# What does a TfoX C-terminal domain protein want from a minibinder?

The target was a TfoX C-terminal domain-containing protein from Pseudomonadota, or possibly one domain of it. The site was mostly helical, with neighbouring loops and the C-terminal tail.

Target sequence: MTASPPEDPPLRALPNLGPASERMLHAAGICTPAALRALGAVPAFVAVRQVGQQPSLNLLWALEGALSGRDWKAVALHERTALLMQLEDLSTRNFPWVYK

Starting minibinder, 94 residues: MEEEFEELTPEEEGELDIKTLRQRIKVDIGILIGLLRRARRGDEEARELARRALRYIIMDMILLELLLERGGKAVTPEELREYMEENYPEFFRQ

The predicted pose of the binder on its target:
């Protein structure tokens, strides 16, 4: 009955991610792949933005790809609009000017 | 085997080519069609999502127009917005 795997990789070792994205995630309190997976790509991206980092949308594609096992460029092509609409829902509470 | 993967730089992110943009529009049209089918069955959430998806498609079609006019040279979000305000002001009406 193990609480967690003993050899969980660091965030920077996940597909699409590296030291810079790891630093941004750590700043938002997201310190492990398990924490990222539990939170999801869009909430994690919002959390990174909320702590004063200024990530590009490439981070959003990269986070979703890391979780789904896809290259971030494929995410940017196939999942862009769906992810942006999810982001709009969260961002509209914080950034109402985006729509009007 | 592979070294650490890093997020692309802003310059690499901003170099959307015409071929990729055309494929993005095709993907989004498929999403829109699916949402419209749900909306015809009375799904009000899908109707709203379809409206939102259509706005993304229109922006990409206008971006494609601007890219073709500029011979494929990169366009910043600010340049696209200015182009749309000048040439498609109705996009910003409700």
């Amino acid at each position: 009955m193990t609480a967690s795997p003993p050899e969980d990789p660091p965030l920077r070792a996940l597909p699409n991610l590296g030291p810079a994205s790891e630093r941004m995630l750590h700043a938002a309190g997201i310190c492990t792949p398990a924490a990222l997976r539990a939170l999801g790509a869009v909430p994690a991206f919002v959390a990174v933005r909320q702590v004063g980092q200024q990530p590009s949308l490439n981070l959003l594609w990269a986070l979703e790809g890391a979780l789904s096992g896809r290259d971030w460029k494929a995410v940017a092509l196939h999942e862009r609009t769906a992810l942006l609409m999810q982001l709009e829902d969260l961002s509209t509470r914080n950034f109402p000017w985006v729509y009007k | 085997m592979e070294e650490e993967f890093e997020e692309l730089t802003p310059e690499e992110e901003g170099e959307l080519d015409i071929k990729t943009l055309r494929q993005r529009i095709k993907v989004d049209i498929g999403i829109l069609i699916g949402l419209l089918r749900r909306a015809r069955r009375g799904d009000e959430e899908a109707r709203e999502l379809a409206r939102r998806a259509l706005r993304y498609i229109i922006m990409d079609m206008i971006l494609l127009e601007l890219l073709l006019e500029r011979g494929g040279k990169a366009v910043t979000p600010e340049e696209l917005r200015e182009y749309m305000e000048e040439n498609y002001p109705e996009f910003f009406r409700q």

All structures and outcomes here were computed rather than measured, so every statement about binding is a prediction. Each design was made from, and compared with, the best one so far, called the parent. Residues belong to the binder unless marked as the target's.

## Helices 1 and 2, facing target Asn58 and Arg80 through Asp89

The first design combined Arg24 to Phe with Arg52 to Val. Arg24, in helix 1, lay against the like-charged target Arg80. Arg52, in helix 2, packed against target Met85, hydrogen-bonded to its backbone and formed salt bridges with target Glu88 and Asp89. Predicted affinity stood far below the parent's, and no reliable pose emerged. Valine cannot form those salt bridges, a plausible cause, though either mutation could have been responsible.

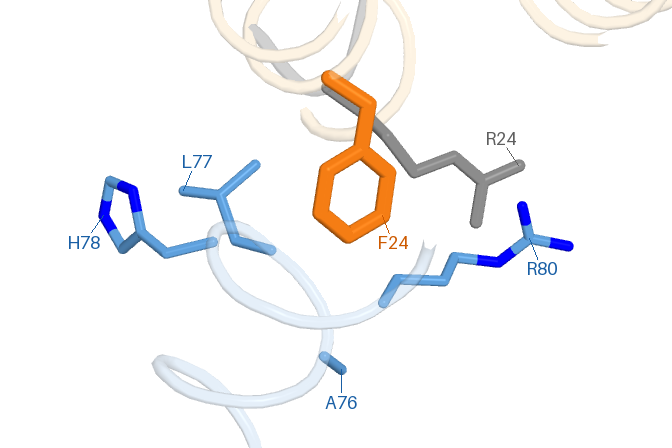
Arg24 to Phe overlaid on the parent's pose near target Leu77 and Arg80, with the old side chain gray, the new one orange and target residues blue. In every panel, a dashed line is a polar contact in that particular model; the discussion ignores those that don't recur across predictions.

Next came Glu13 to Asn with Tyr56 to Lys. Glu13, in helix 1, grazed target Leu57 and Asn58, while Tyr56, in helix 2, covered target Thr81, Leu84 and Glu88 and hydrogen-bonded to the last. The binder ended up binding far worse in the prediction and could not be placed with confidence. Losing the broad aromatic ring may have mattered, but that mutation was not tested alone.

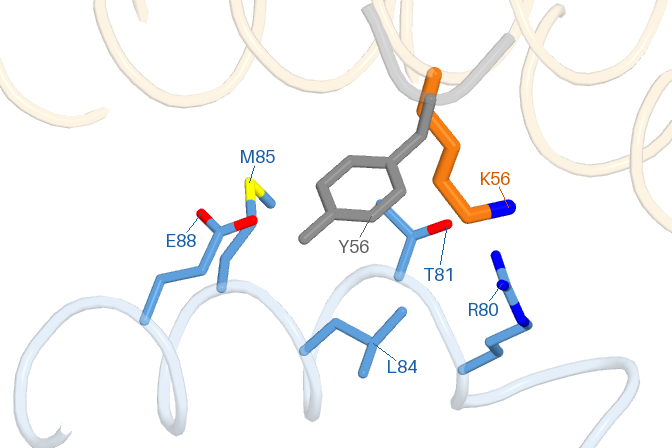
Tyr56 to Lys overlaid on the parent's pose, near target Thr81, Leu84 and Glu88.

Glu13 to Gln, Ala53 to Val and Leu63 to Lys came together. Glu13 skimmed target Asn58; in helix 2, Ala53 hardly reached target Thr81 and Met85, and Leu63 had no consistent partner. The prediction was that binding would improve, and this became the parent.

In a shifted pose, Gln13 hydrogen-bonded to target Asn58, Val53 packed against target Met85, and Lys63 sat near the like-charged target Arg80. Leu16 and Leu21 gained packing on target Trp72 and Arg80 respectively, while Val27 left target His78. The added bond and nonpolar contact probably outweighed the costs, though no single mutation could be credited.

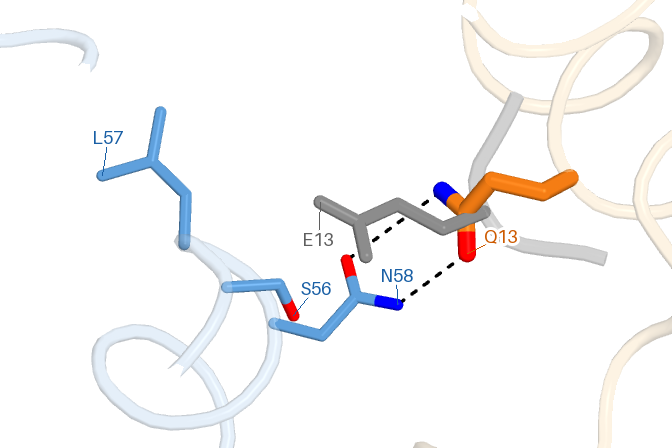
Glu13 to Gln beside target Ser56, Leu57 and Asn58.

Lys63 to Met removed the positive charge beside target Arg80. Modelled affinity fell far below the parent's. The binder adopted a different pose, with Met63 against target Thr81 and Met85. A flexible nonpolar side chain may have favored this other arrangement, so relieving an apparent repulsion need not help.

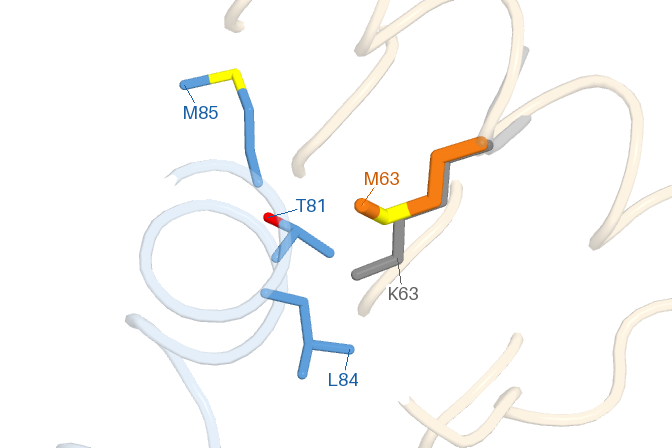
Lys63 to Met near target Thr81, Leu84 and Met85, with the parent overlaid on the new pose.

Gln13 to Thr replaced the hydrogen-bond partner of target Asn58. The binder came out far weaker in the prediction, without a dependable pose. Threonine is shorter and less comfortable in a helix, so it probably could not keep that bond.

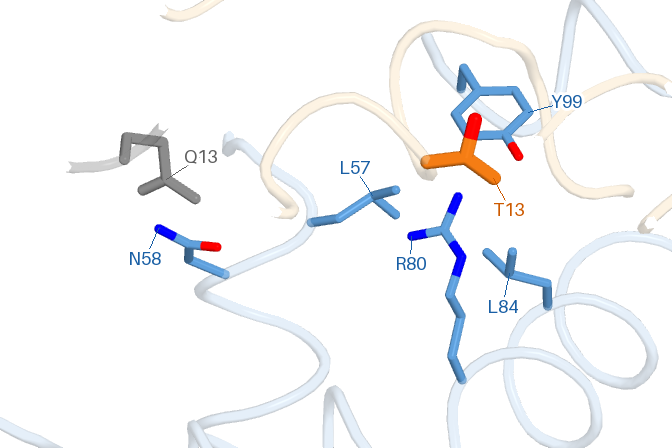
Gln13 to Thr overlaid on the parent's pose, near target Leu57 and Asn58.

Lys63 to Arg, beside target Arg80, was paired with Phe91 to Tyr, a loop position with no lasting target contact. Binding would probably be badly compromised, according to the prediction, and the pose became uncertain. Arginine kept the charge, so its bulkier end may have fitted poorly, although Tyr91 could not be ruled out.

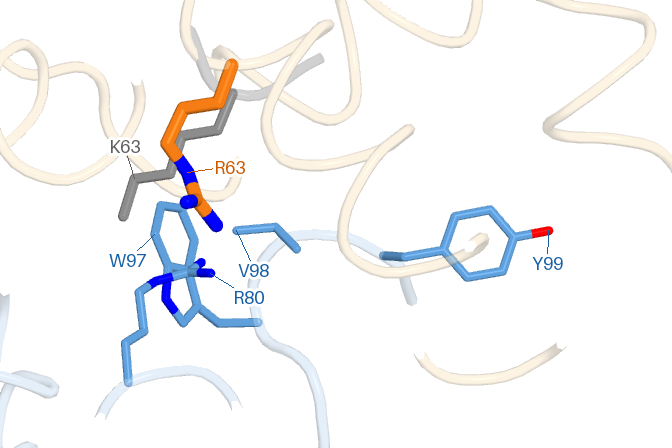
Lys63 to Arg near target Arg80, Trp97 and Tyr99.

## The N-terminal loop and the surface around target Trp72

Phe5 to Glu was combined with Val53 to Leu. Phe5, in the N-terminal loop, nestled among target Ser21, Asn58, Leu59, Ala62 and Trp72, while Val53 touched target Met85. Predicted affinity stood far below the parent's, with no trustworthy pose. A carboxylate likely suited that largely nonpolar patch poorly, though the larger Leu53 may also have contributed.

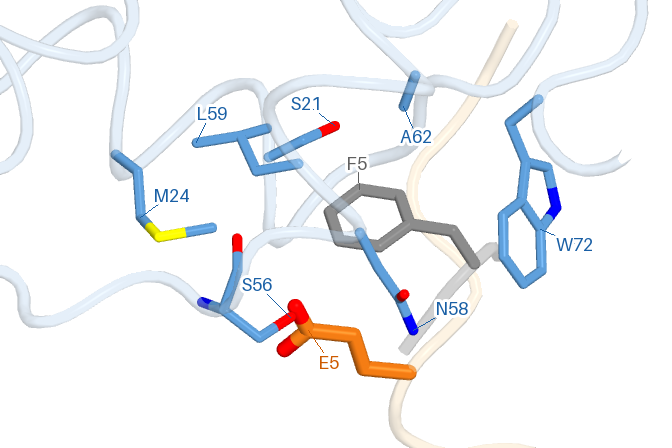
Phe5 to Glu overlaid on the parent's pose, among target Asn58, Leu59, Ala62 and Trp72.

Glu7 to Asn neutralized a loop residue that had no stable contact in the parent. The binder ended up with better predicted binding, and the mutation was carried forward. Asn7 had no steady partner either, but Glu3 gained hydrogen bonds to the backbone of target Gly18 and Ala20, plus packing on the latter. The benefit was probably indirect, through how the loop settled.

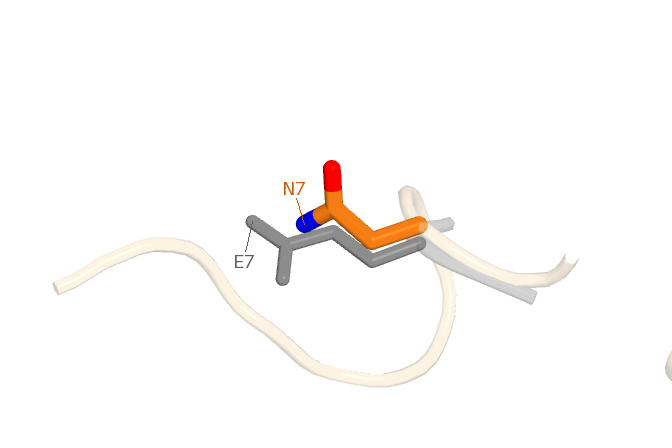
Glu7 to Asn, with no target residue close enough to draw.

Phe5 to Glu was then made alone. Phe5 occupied the same patch, and its backbone hydrogen-bonded to target Asn58. The prediction was that binding would suffer severely. Glu5 held no steady contact, the pose shifted, Glu3 lost its hold on target Leu17 and Gly18, and Met1 moved onto target Asn58 and Leu59. This suggested that the ring anchored the whole loop.

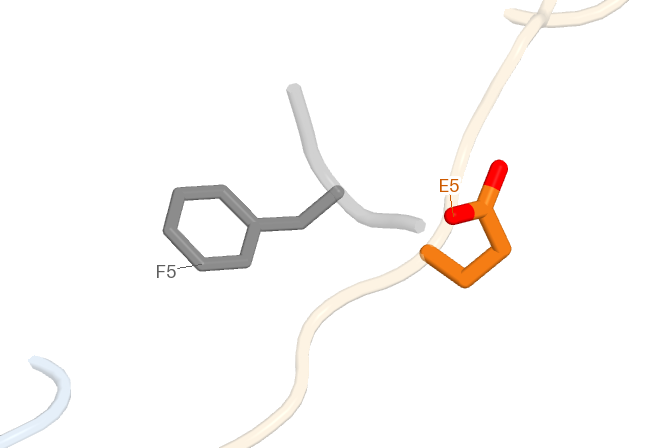
Phe5 to Glu with the parent overlaid on the new pose and no target residue close enough to draw.

Leu16 to Met changed a helix 1 residue resting on target Trp72 and Lys73. Computed affinity dropped far below the parent's, and no reliable pose remained. Both side chains are nonpolar, so leucine's branched, less flexible shape probably mattered.

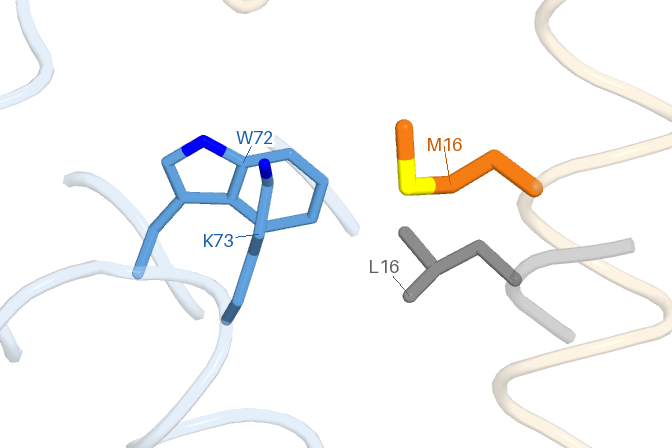
Leu16 to Met beside target Trp72 and Lys73.

## The helices near target Met85, Trp97 and Leu77

Leu49 to Phe enlarged a helix 2 residue lying against target Met85. The binder was predicted to bind about as well as before, and the parent stayed. Phe49 touched the same methionine, so the ring apparently added little.

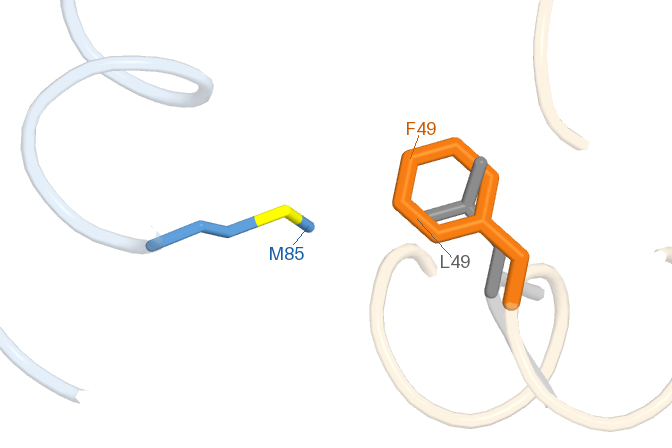
Leu49 to Phe beside target Met85.

Met84 to Ile altered a helix 3 residue with no consistent target contact in this parent. Binding would probably be unaffected, the prediction indicated, and the mutation was not kept. Ile84 found no partner either, which likely explained the tolerance.

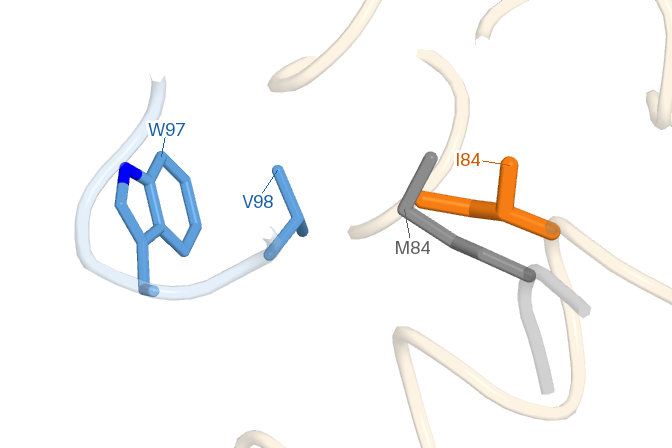
Met84 to Ile near target Trp97 and Val98.

Lys19 to Glu and Arg24 to Ala both lay in helix 1. Lys19 had no steady partner, whereas Arg24 pressed against target Arg80 and hydrogen-bonded to target Thr81 and the backbone of target Leu77 and His78. Predicted affinity stood above the parent's, and both mutations were carried forward.

Ala24 only brushed target Arg80 and Thr81, while Glu19 and Thr20 now packed against target Leu77. That packing, or less positive charge near target Arg80, may have repaid the lost hydrogen bonds. The two mutations' shares could not be separated.

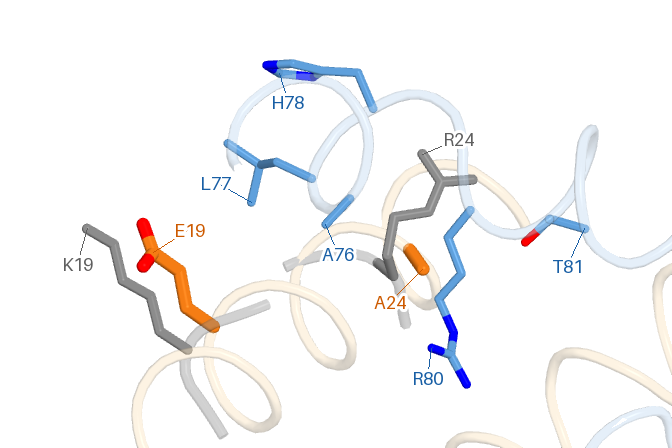
Arg24 to Ala and Lys19 to Glu near target Leu77, His78, Arg80 and Thr81.

## The N-terminal loop and the flank of helix 2

Glu4 to Ala, Leu16 to Lys and Leu49 to Glu came together. Glu4, although near the like-charged target Asp71, packed against and hydrogen-bonded to target Trp72 and formed a salt bridge with target Lys73. Leu16 touched those last two residues, and Leu49 now only grazed target Met85. The binder ended up far worse in predicted binding.

The pose shifted, Ala4 scarcely reached target Trp72, Lys16 lay against target Lys73, and Glu49 packed against target Met85. Taking away that target lysine's salt bridge while adding a positive neighbour was a likely cause, though no mutation was isolated.

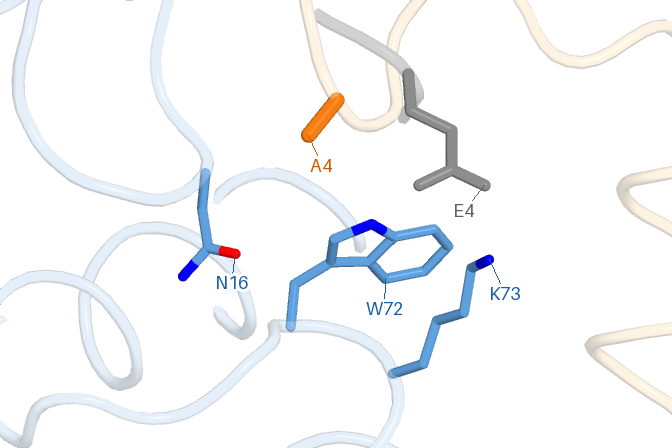
Glu4 to Ala near target Asn16, Trp72 and Lys73.

Leu8 to Met accompanied Arg55 to Trp. Leu8, in the loop, leaned on target Trp72, and Arg55, in helix 2, formed a salt bridge with target Glu88. Binding was expected to be essentially untouched, and the parent stayed. Met8 kept the packing, Trp55 had no lasting contact, and Phe5 lost its backbone bond to target Asn58. The salt bridge seemed dispensable, unless Met8 compensated.

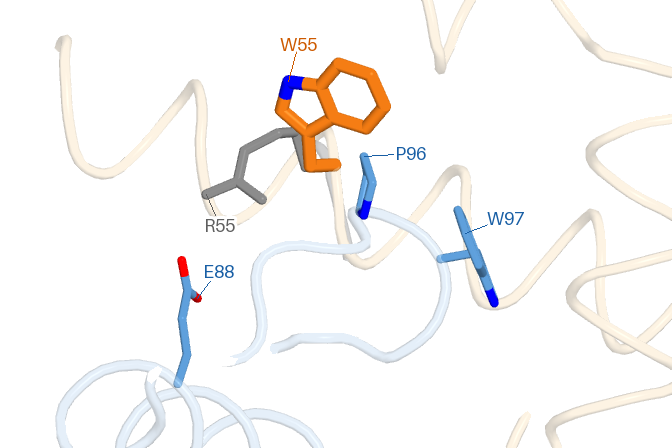
Arg55 to Trp near target Glu88, Pro96 and Trp97.

Phe5 to Glu recurred on this parent, where the ring touched target Asn58, Leu59, Ala62 and Trp72. Modelled affinity again stood far below the parent's. Glu5 made no stable contact and Glu3 lost contacts as the pose shifted, supporting the ring's role as an anchor.

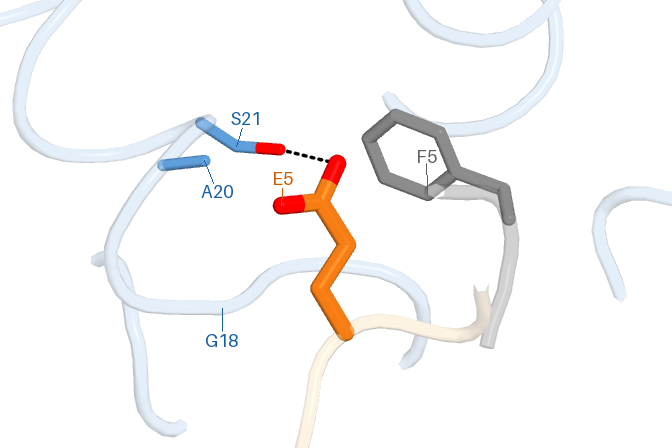
Phe5 to Glu near target Gly18, Ala20 and Ser21, with the parent overlaid on the new pose.

Met1 to Tyr changed a residue that only skimmed target Pro19. The binder came out binding far worse in the prediction. Tyr1 made a backbone hydrogen bond with target Asn16 and occupied the patch Phe5 had used. In the shifted pose, Glu2 replaced Glu3 at target Gly18. The extra ring probably competed with Phe5 and pulled the loop out of register.

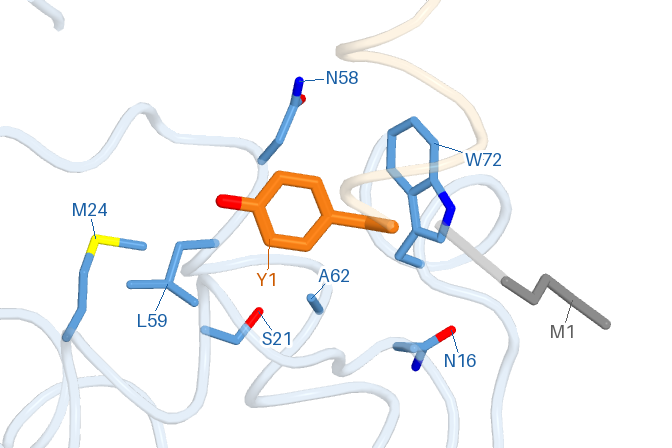
Met1 to Tyr near target Asn16, Asn58, Leu59 and Trp72, with the parent overlaid on the new pose.

## The whole interface

The best design carried Glu7 to Asn, Glu13 to Gln, Lys19 to Glu, Arg24 to Ala, Ala53 to Val and Leu63 to Lys. It had a confidently modelled interface and far better predicted binding than the start.

Its sequence: MEEEFENLTPEEQGELDIETLRQAIKVDIGILIGLLRRARRGDEEARELARRVLRYIIMDMIKLELLLERGGKAVTPEELREYMEENYPEFFRQ

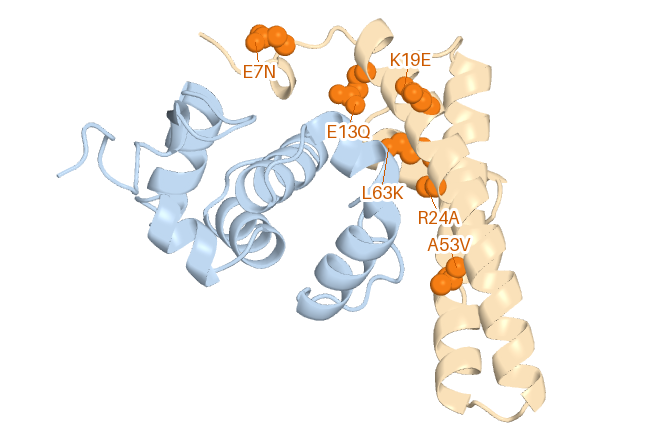
The final complex, with the target pale blue, the binder pale orange and side chains that differ from the start as orange spheres.

The predictions favored a loop anchored by Phe5 against target Leu59, Ala62 and Trp72. Around it, they favored Glu3 bonding to the backbone near target Gly18, Glu4 pairing with target Lys73, and a neutral Asn7. Helix 1 did best with Gln13 reaching target Asn58, Leu16 on target Trp72, and Glu19 together with a small Ala24.

Along helix 2, the favored arrangement had Arg52 bridging target Glu88 and Asp89, Val53 and Tyr56 covering target Met85, and Asp60 pairing with target Arg80, with Lys63 nearby. In helix 3, Pro77 and Met84 met the target's tail. Positions 8, 49, 55 and 84 each tolerated a substitution.

The predictions argued against an acid at position 5, a competing aromatic at position 1, threonine at 13, methionine at 16 or 63 and, less certainly, positive charge beside target Lys73.